An Hpt domain-containing protein from Pedobacter posed a problem of mixed chemistry: its largely helical surface set nonpolar side chains among charged and polar ones. A binder had to cover such a surface without stranding polar groups away from water.

Target sequence: MRNTFQFSYINLDYVEEVSNGDLAYEKDIIELFISIIPQNVSSLLKQFELGSYQNVKRILHHMQSSTGIMGLNDKLGKYMDAIVEEDLENKVVKKNMQEISEVCLNAVEEAKNYLHTLE

Starting nanobody (VHH): QVQLQESGGGSVQPGGSLTLSCAASGYTFSYYSMGWFRQAPGKENEGVAAIEAVGSRTTYADSVKGRFTISRDNAKDTVYLRMNSLKPEDTAIYYCASWGFLFGFDSEPDYWGQGTQVTVSS

A model of the two together, with the target as the first chain:
């Protein structure tokens, strides 16, 4: 029962569909998202700083399953797809990376706050 | 660098048993779904079994249900495939695979092992 929480980033419709009423499974999915995404963002930013753009693309590709499950594609898809397609200048890639980082980390905090409402 | 290394393959007679292992390194193993695929000569690669990171939920191909068991040991960063009642039709190269944290069964895995041969014949 989550209809009173106001989400700005996350959409849980898909998580609720696959959980099929199993609240413990739903919470486990959200907890795993909270664990994975900060690690991926940290790795993403490190690889960009090192100039390892192929690793940046690999990490972004891997992240898309997690961000998609949590309904973030509307906010992230254009930034991630642009970087993966390879046609951008370095300063544009940096801006897209900052947008991705901001959205992801705010979504993680939102997910943490949501979990607290379930206690 | 993520690495998946299979072991435990070999030759066995019909009705026999084998257990495959896949040791993972280079990432936090407990965050990711794991599974096994196989490719028999002249056939397309097919999913055999998978185990999710969340709740250790398992899925099996119909052809192996009741005979094969997938399990994972997060303390050893290892996934296992216990294969019982083996048939000649199970002869294939078996590949360990890893997905993201959820819904790996119908999507393309992010990482693959090198494969281990299983041969079931007299």
């Amino acid at each position: 029962m989550r209809n009173t929480f106001q989400f700005s980033y996350i959409n849980l419709d898909y998580v609720e569909e696959v959980s099929n009423g199993d609240l413990a499974y739903e919470k486990d999915i959200i907890e795993l998202f909270i664990s994975i995404i900060p690690q991926n963002v940290s790795s993403l930013l490190k690889q960009f700083e090192l100039g390892s753009y192929q690793n940046v693309k690999r990490i972004l590709h891997h992240m898309q399953s997690s961000t998609g499950i949590m309904g973030l594609n509307d906010k992230l898809g254009k930034y991630m797809d642009a970087i993966v397609e390879e046609d951008l200048e370095n300063k544009v890639v940096k801006k897209n990376m900052q947008e991705i980082s901001e959205v992801c980390l705010n979504a993680v905090e939102e997910a943490k706050n949501y979990l607290h409402t379930l206690e | 660098q993520v690495q998946l290394q299979e072991s435990g393959g070999g030759s066995v007679q019909p009705g026999g048993s084998l257990t495959l292992s896949c040791a993972a390194s280079g990432y936090t193993f407990s965050y990711y779904s794991m599974g096994w695929f196989r490719q028999a000569p002249g056939k397309e690669n097919e999913g055999v079994a998978a185990i999710e990171a969340v709740g250790s939920r398992t899925t099996y191909a119909d052809s192996v249900k009741g005979r094969f068991t997938i399990s994972r040991d997060n303390a050893k960063d290892t996934v296992y495939l216990r294969m019982n009642s083996l048939k000649p039709e199970d002869t294939a190269i078996y590949y360990c695979a890893s997905w993201g944290f959820l819904f790996g069964f119908d999507s393309e895995p992010d990482y693959w092992g090198q494969g281990t041969q299983v041969t079931v014949s007299s």

Every structure and outcome here was computed, and none was checked by experiment. Numbering runs sequentially along each chain, not by an antibody scheme, and residues are the nanobody's unless marked as the target's. Each trial was compared with the incumbent, the best design so far.

## Trial 1: G55→Q

The edit gave a side chain to G55 in CDR2, whose contacts were unknown because the starting design could not be placed reliably. The variant was predicted to bind far more tightly and became the incumbent. Q55 lay against target Y25 and hydrogen-bonded to target D28, probably supplying an anchor that glycine could not.

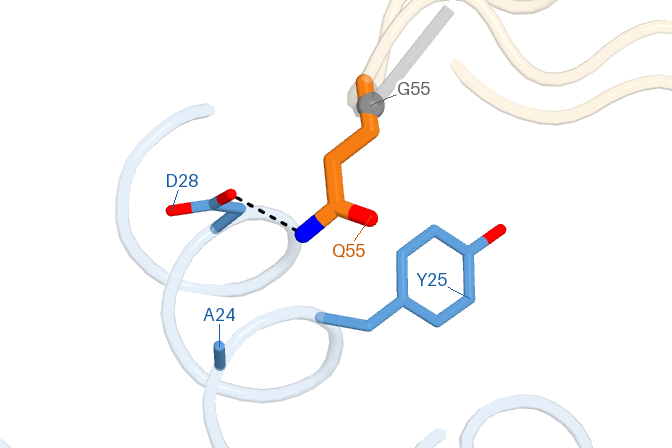
G55→Q beside target A24, Y25 and D28, with the old residue gray, the new one orange and the target's residues blue. Each close-up shows one of several predicted models, with close polar atoms joined by dashes; the text goes by what most predictions agree on, which may be fewer bonds.

## Trial 2: Y31→F

Y31 in CDR1, which touched target L32, S35, I36 and Q39, lost its hydroxyl. This was expected to reduce affinity sharply, and tyrosine stayed. No dependable pose emerged. Although Y31 had shown no hydrogen bond, a wholly nonpolar ring may have suited the neighboring serine and glutamine poorly.

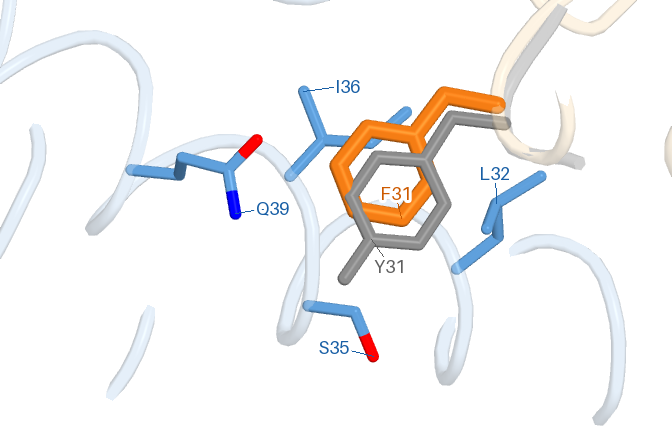
Y31→F with target L32, S35, I36 and Q39.

## Trial 3: R57→Q + F101→E

R57 in CDR2 had formed a salt bridge with target D22 and touched target Y25, while F101 in CDR3 rested on target L32, I36, S66 and I69. The pair underperformed badly in silico and was dropped. The binder had no reliable placement. Losing the charge pair, pushing a carboxylate into a nonpolar patch, or both could have been responsible.

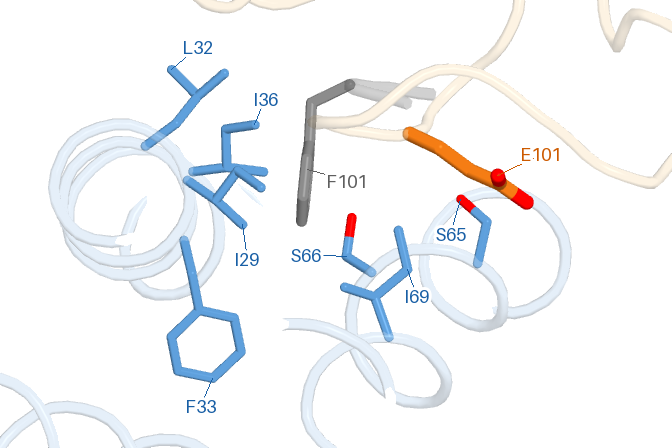
F101→E overlaid on the incumbent's pose, with target I29, L32, F33, I36, S65, S66 and I69.

## Trial 4: G100→L

Leucine replaced G100 in CDR3, which only grazed target H62 and S65. Predicted affinity was essentially unchanged, so the incumbent stood. L100 reached target I36 and V54 gained target L32, but Y32 left target H62; the gains and loss may have cancelled.

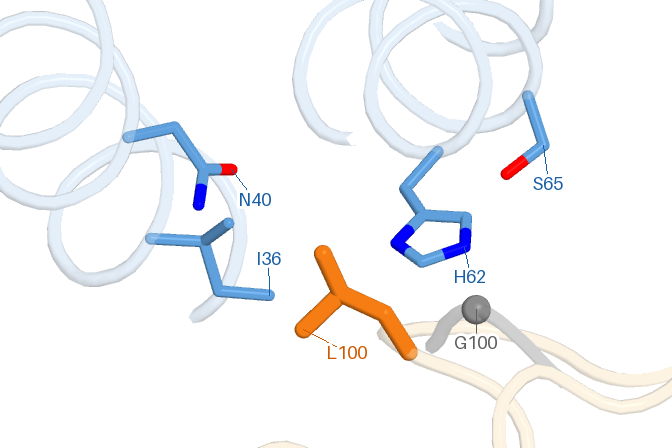
G100→L near target I36, N40, H62 and S65.

## Trial 5: Y31→W + D110→S

Y31 had spanned target L32, S35, I36 and Q39, and D110 in CDR3 had touched and hydrogen-bonded to target H62. Together the edits were predicted to destabilize the complex, and neither was kept. W31 retained only target I36 and Q39, while S110 just brushed target H61 and S65. Either thinning of the interface could have mattered.

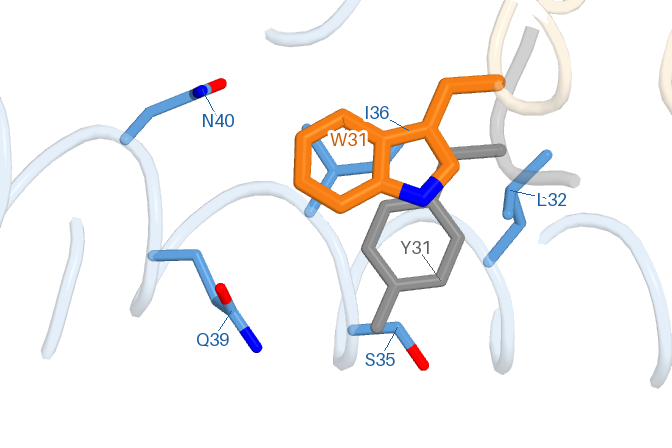
Y31→W with target L32, S35, I36, Q39 and N40.

## Trial 6: Y31→H + F101→Y

Two rings changed: Y31, against target L32, S35, I36 and Q39, and F101, against target L32, I36, S66 and I69. The variant outperformed the incumbent in silico and replaced it. H31 hydrogen-bonded to target S35 and Q39 while still touching I36, and Y101 added target I29 and F33. Better polar pairing and broader packing were both plausible causes, which this trial could not separate.

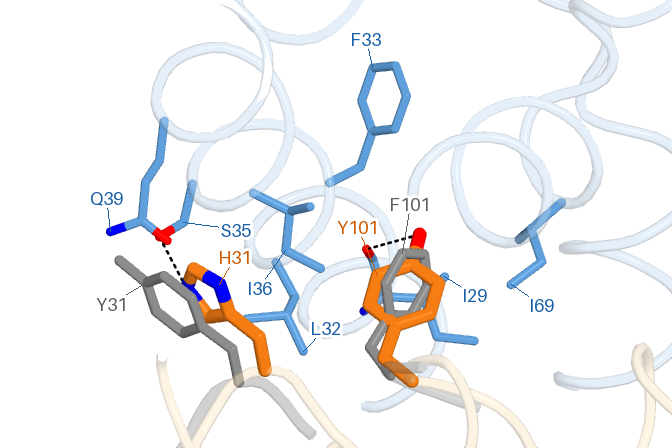
Y31→H + F101→Y among target I29, L32, F33, S35, I36, Q39 and I69.

## Trial 7: G100→D + L102→Y

In CDR3, G100 had skimmed target H62 and S65, and L102 had sat against target I29 and I69. Much weaker binding was predicted, and both edits were discarded. With no trustworthy pose to inspect, the cause remained open: aspartate may have been costly to bury, or tyrosine too bulky for leucine's place.

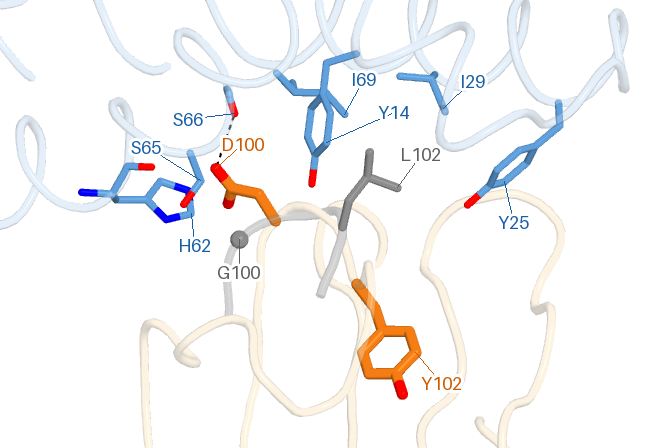
G100→D + L102→Y with target Y14, Y25, I29, H62, S65, S66 and I69.

## Trial 8: V54→I + Y101→F

V54 in CDR2 had contacted target Y25, D28 and I29, and Y101 had covered target I29, L32, F33, I36, S66 and I69. The combination was expected to reduce affinity greatly and was set aside. I54 and H31 gained target L32, but F101 lost target I29, and both T28 and H31 lost hydrogen bonds to target Q39. The larger isoleucine may have nudged the binder out of register, though its effect was not isolated.

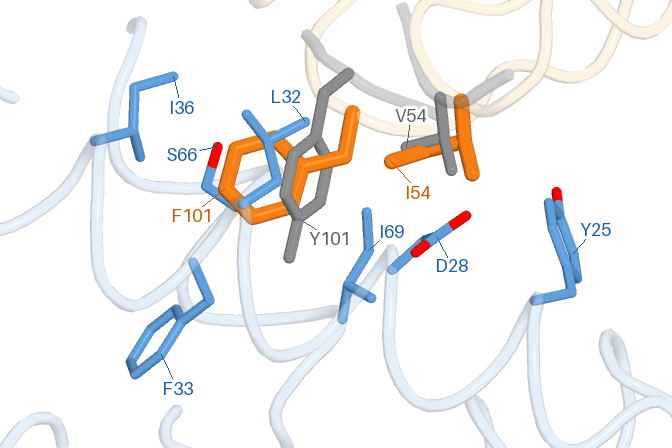
V54→I + Y101→F beside target Y25, D28, L32, F33, I36, S66 and I69.

## Trial 9: G100→L + Y101→F

G100 had scarcely met target H62 and S65, while Y101 occupied the patch around target F33 and I36. These edits were predicted to stabilize the complex, and both were carried forward. L100 touched target I36 and H62, and its backbone hydrogen-bonded to target S65. F101 kept all of tyrosine's partners and V54 gained target L32, although H31 lost its bond to target Q39 and L102 left target I29.

Filling the space at position 100 may have helped, but it had made no clear difference in trial 4. That variant differed from this one only in having Y31, which suggested that H31 contributed.

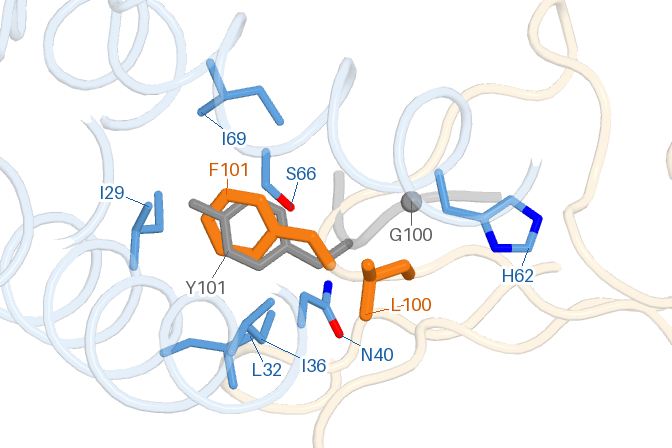
G100→L + Y101→F with target I29, L32, I36, N40, H62, S66 and I69.

## Trial 10: E52→Q

E52 in CDR2, hydrogen-bonded to target Y25, was exchanged for its neutral amide. The edit was expected to enhance affinity and entered the incumbent. Q52 hardly reached target Y25, yet H31 regained its bond to target Q39, L102 recovered target I29, and F105 met target Y14. Removing a negative charge from the loop facing target D22 and D28 perhaps let the whole interface settle.

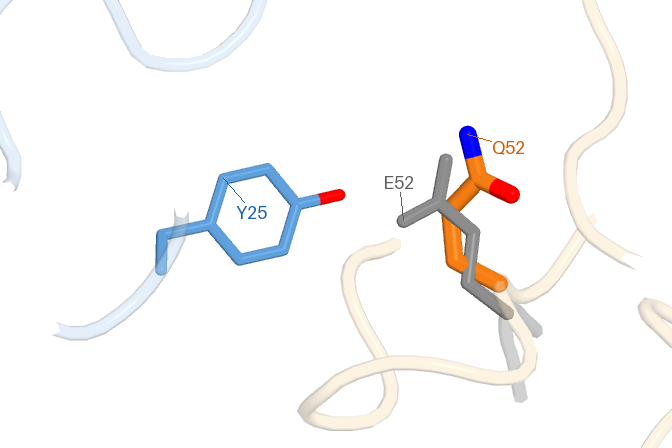
E52→Q next to target Y25.

## Trial 11: F105→P + D110→M

F105 in CDR3 had lain across target Y14, G68 and I69, and D110 against target H62. The variant was predicted to bind more weakly and was not retained. P105 made only glancing contact with target Y14, M110 still touched target H62, and H31 lost its bond to target Q39. The missing aromatic surface was a likely cost, although methionine could have contributed.

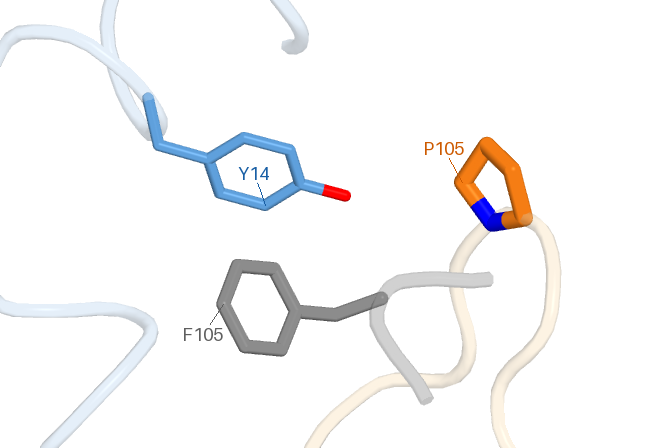
F105→P near target Y14, with the earlier binder overlaid on the variant's pose.

## Trial 12: V54→I + Q55→R

V54 had nestled among target Y25, D28, I29 and L32, while Q55 touched target Y25 and hydrogen-bonded to D28. In silico the pair underperformed by a wide margin, leaving the incumbent in place. I54 kept valine's partners, and R55 touched target A24 and Y25 and formed a salt bridge with D28. However, F105 lost target Y14, G68 and I69. Extra bulk in CDR2 may have bought local contacts at the expense of CDR3.

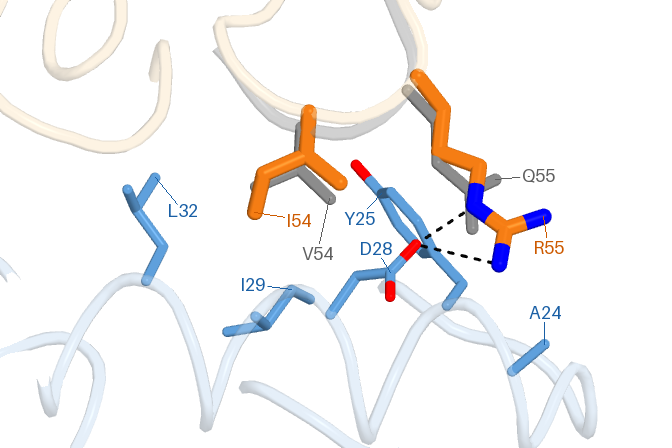
V54→I + Q55→R with target A24, Y25, D28, I29 and L32.

## Trial 13: V54→S

Serine took the place of V54 against target Y25, D28, I29 and L32. This was predicted to destabilize the complex severely, and valine remained. No convincing pose was found. A small, polar side chain presumably could not replace valine's nonpolar packing against the helix.

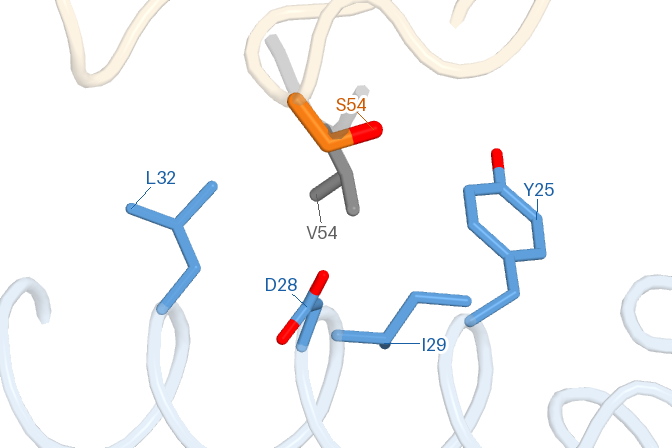
V54→S overlaid on the incumbent's pose, with target Y25, D28, I29 and L32.

## Trial 14: F101→E

This time glutamate was introduced alone, where F101 had touched target I29, L32, F33, I36, S66 and I69. The variant was predicted to bind far more weakly and was rejected. The binder shifted, leaving E101 against only target S65. Some contacts formed elsewhere, but V54 lost target L32, L100 lost target I36, and H31 its bond to target Q39. The nonpolar patch apparently could not accommodate a charge in place of the ring.

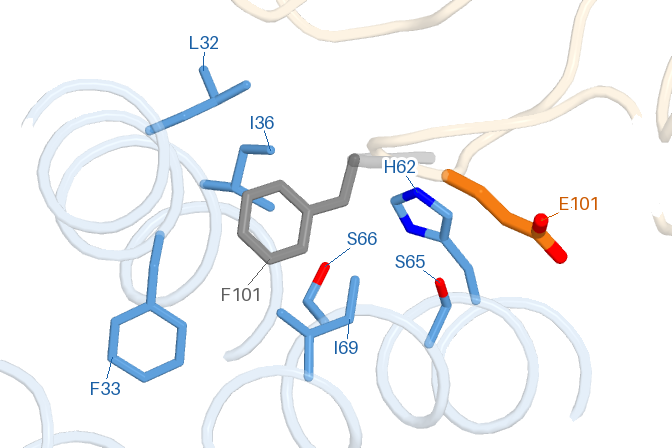
F101→E among target L32, F33, I36, H62, S65, S66 and I69.

## Trial 15: G104→L

G104 in CDR3, in faint contact with target Y14, became leucine. The variant performed about equally in silico, and glycine was kept. L104 rested on target Y14 and I69, while F105 lost target Y14, G68 and I69, so one hydrophobic side chain seemed simply to displace another.

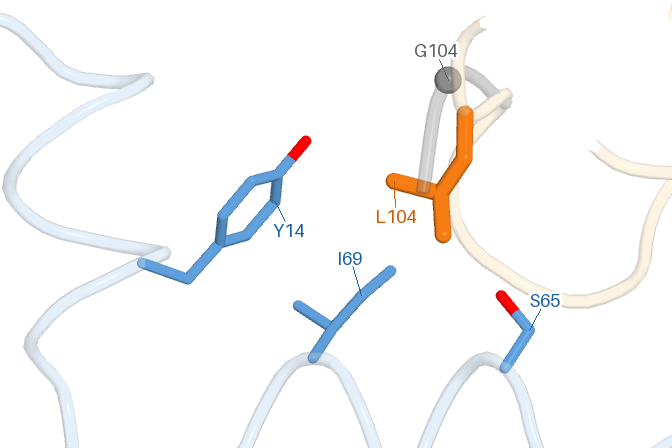
G104→L beside target Y14, S65 and I69.

## The resulting design

The best design came from trial 10 and carried Y31→H + E52→Q + G55→Q + G100→L, with position 101 back at phenylalanine. It far outperformed the start in silico, and its interface was modelled with confidence.

Final sequence: QVQLQESGGGSVQPGGSLTLSCAASGYTFSHYSMGWFRQAPGKENEGVAAIQAVQSRTTYADSVKGRFTISRDNAKDTVYLRMNSLKPEDTAIYYCASWLFLFGFDSEPDYWGQGTQVTVSS

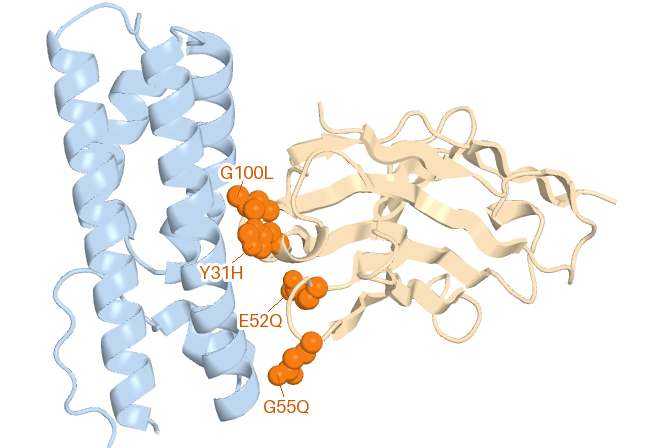
The final complex, with the target pale blue, the binder pale orange and side chains that differ from the start as orange spheres.

## What the predictions favored

The predictions favored an aromatic ring at position 101 on the patch formed by target I29, L32, F33, I36, S66 and I69. Around it lay compact V54, L100 and L102, with F105 extending to target Y14.

Polar residues held the edges. T28 and H31 hydrogen-bonded to target Q39, H31 also to target S35, and Q55 to target D28. R57 paired with target D22, while D110 and Y111 met target H62, and Y111 also bonded to target R58. At position 52, a neutral amide was preferred to an acid.

The clearest things to avoid were glutamate at 101, serine at 54 and phenylalanine at 31. Isoleucine at 54 and replacements of R57, L102, F105 or D110 were suspect, though tested only in paired edits. Added bulk was not favored when it pulled F105 off the target.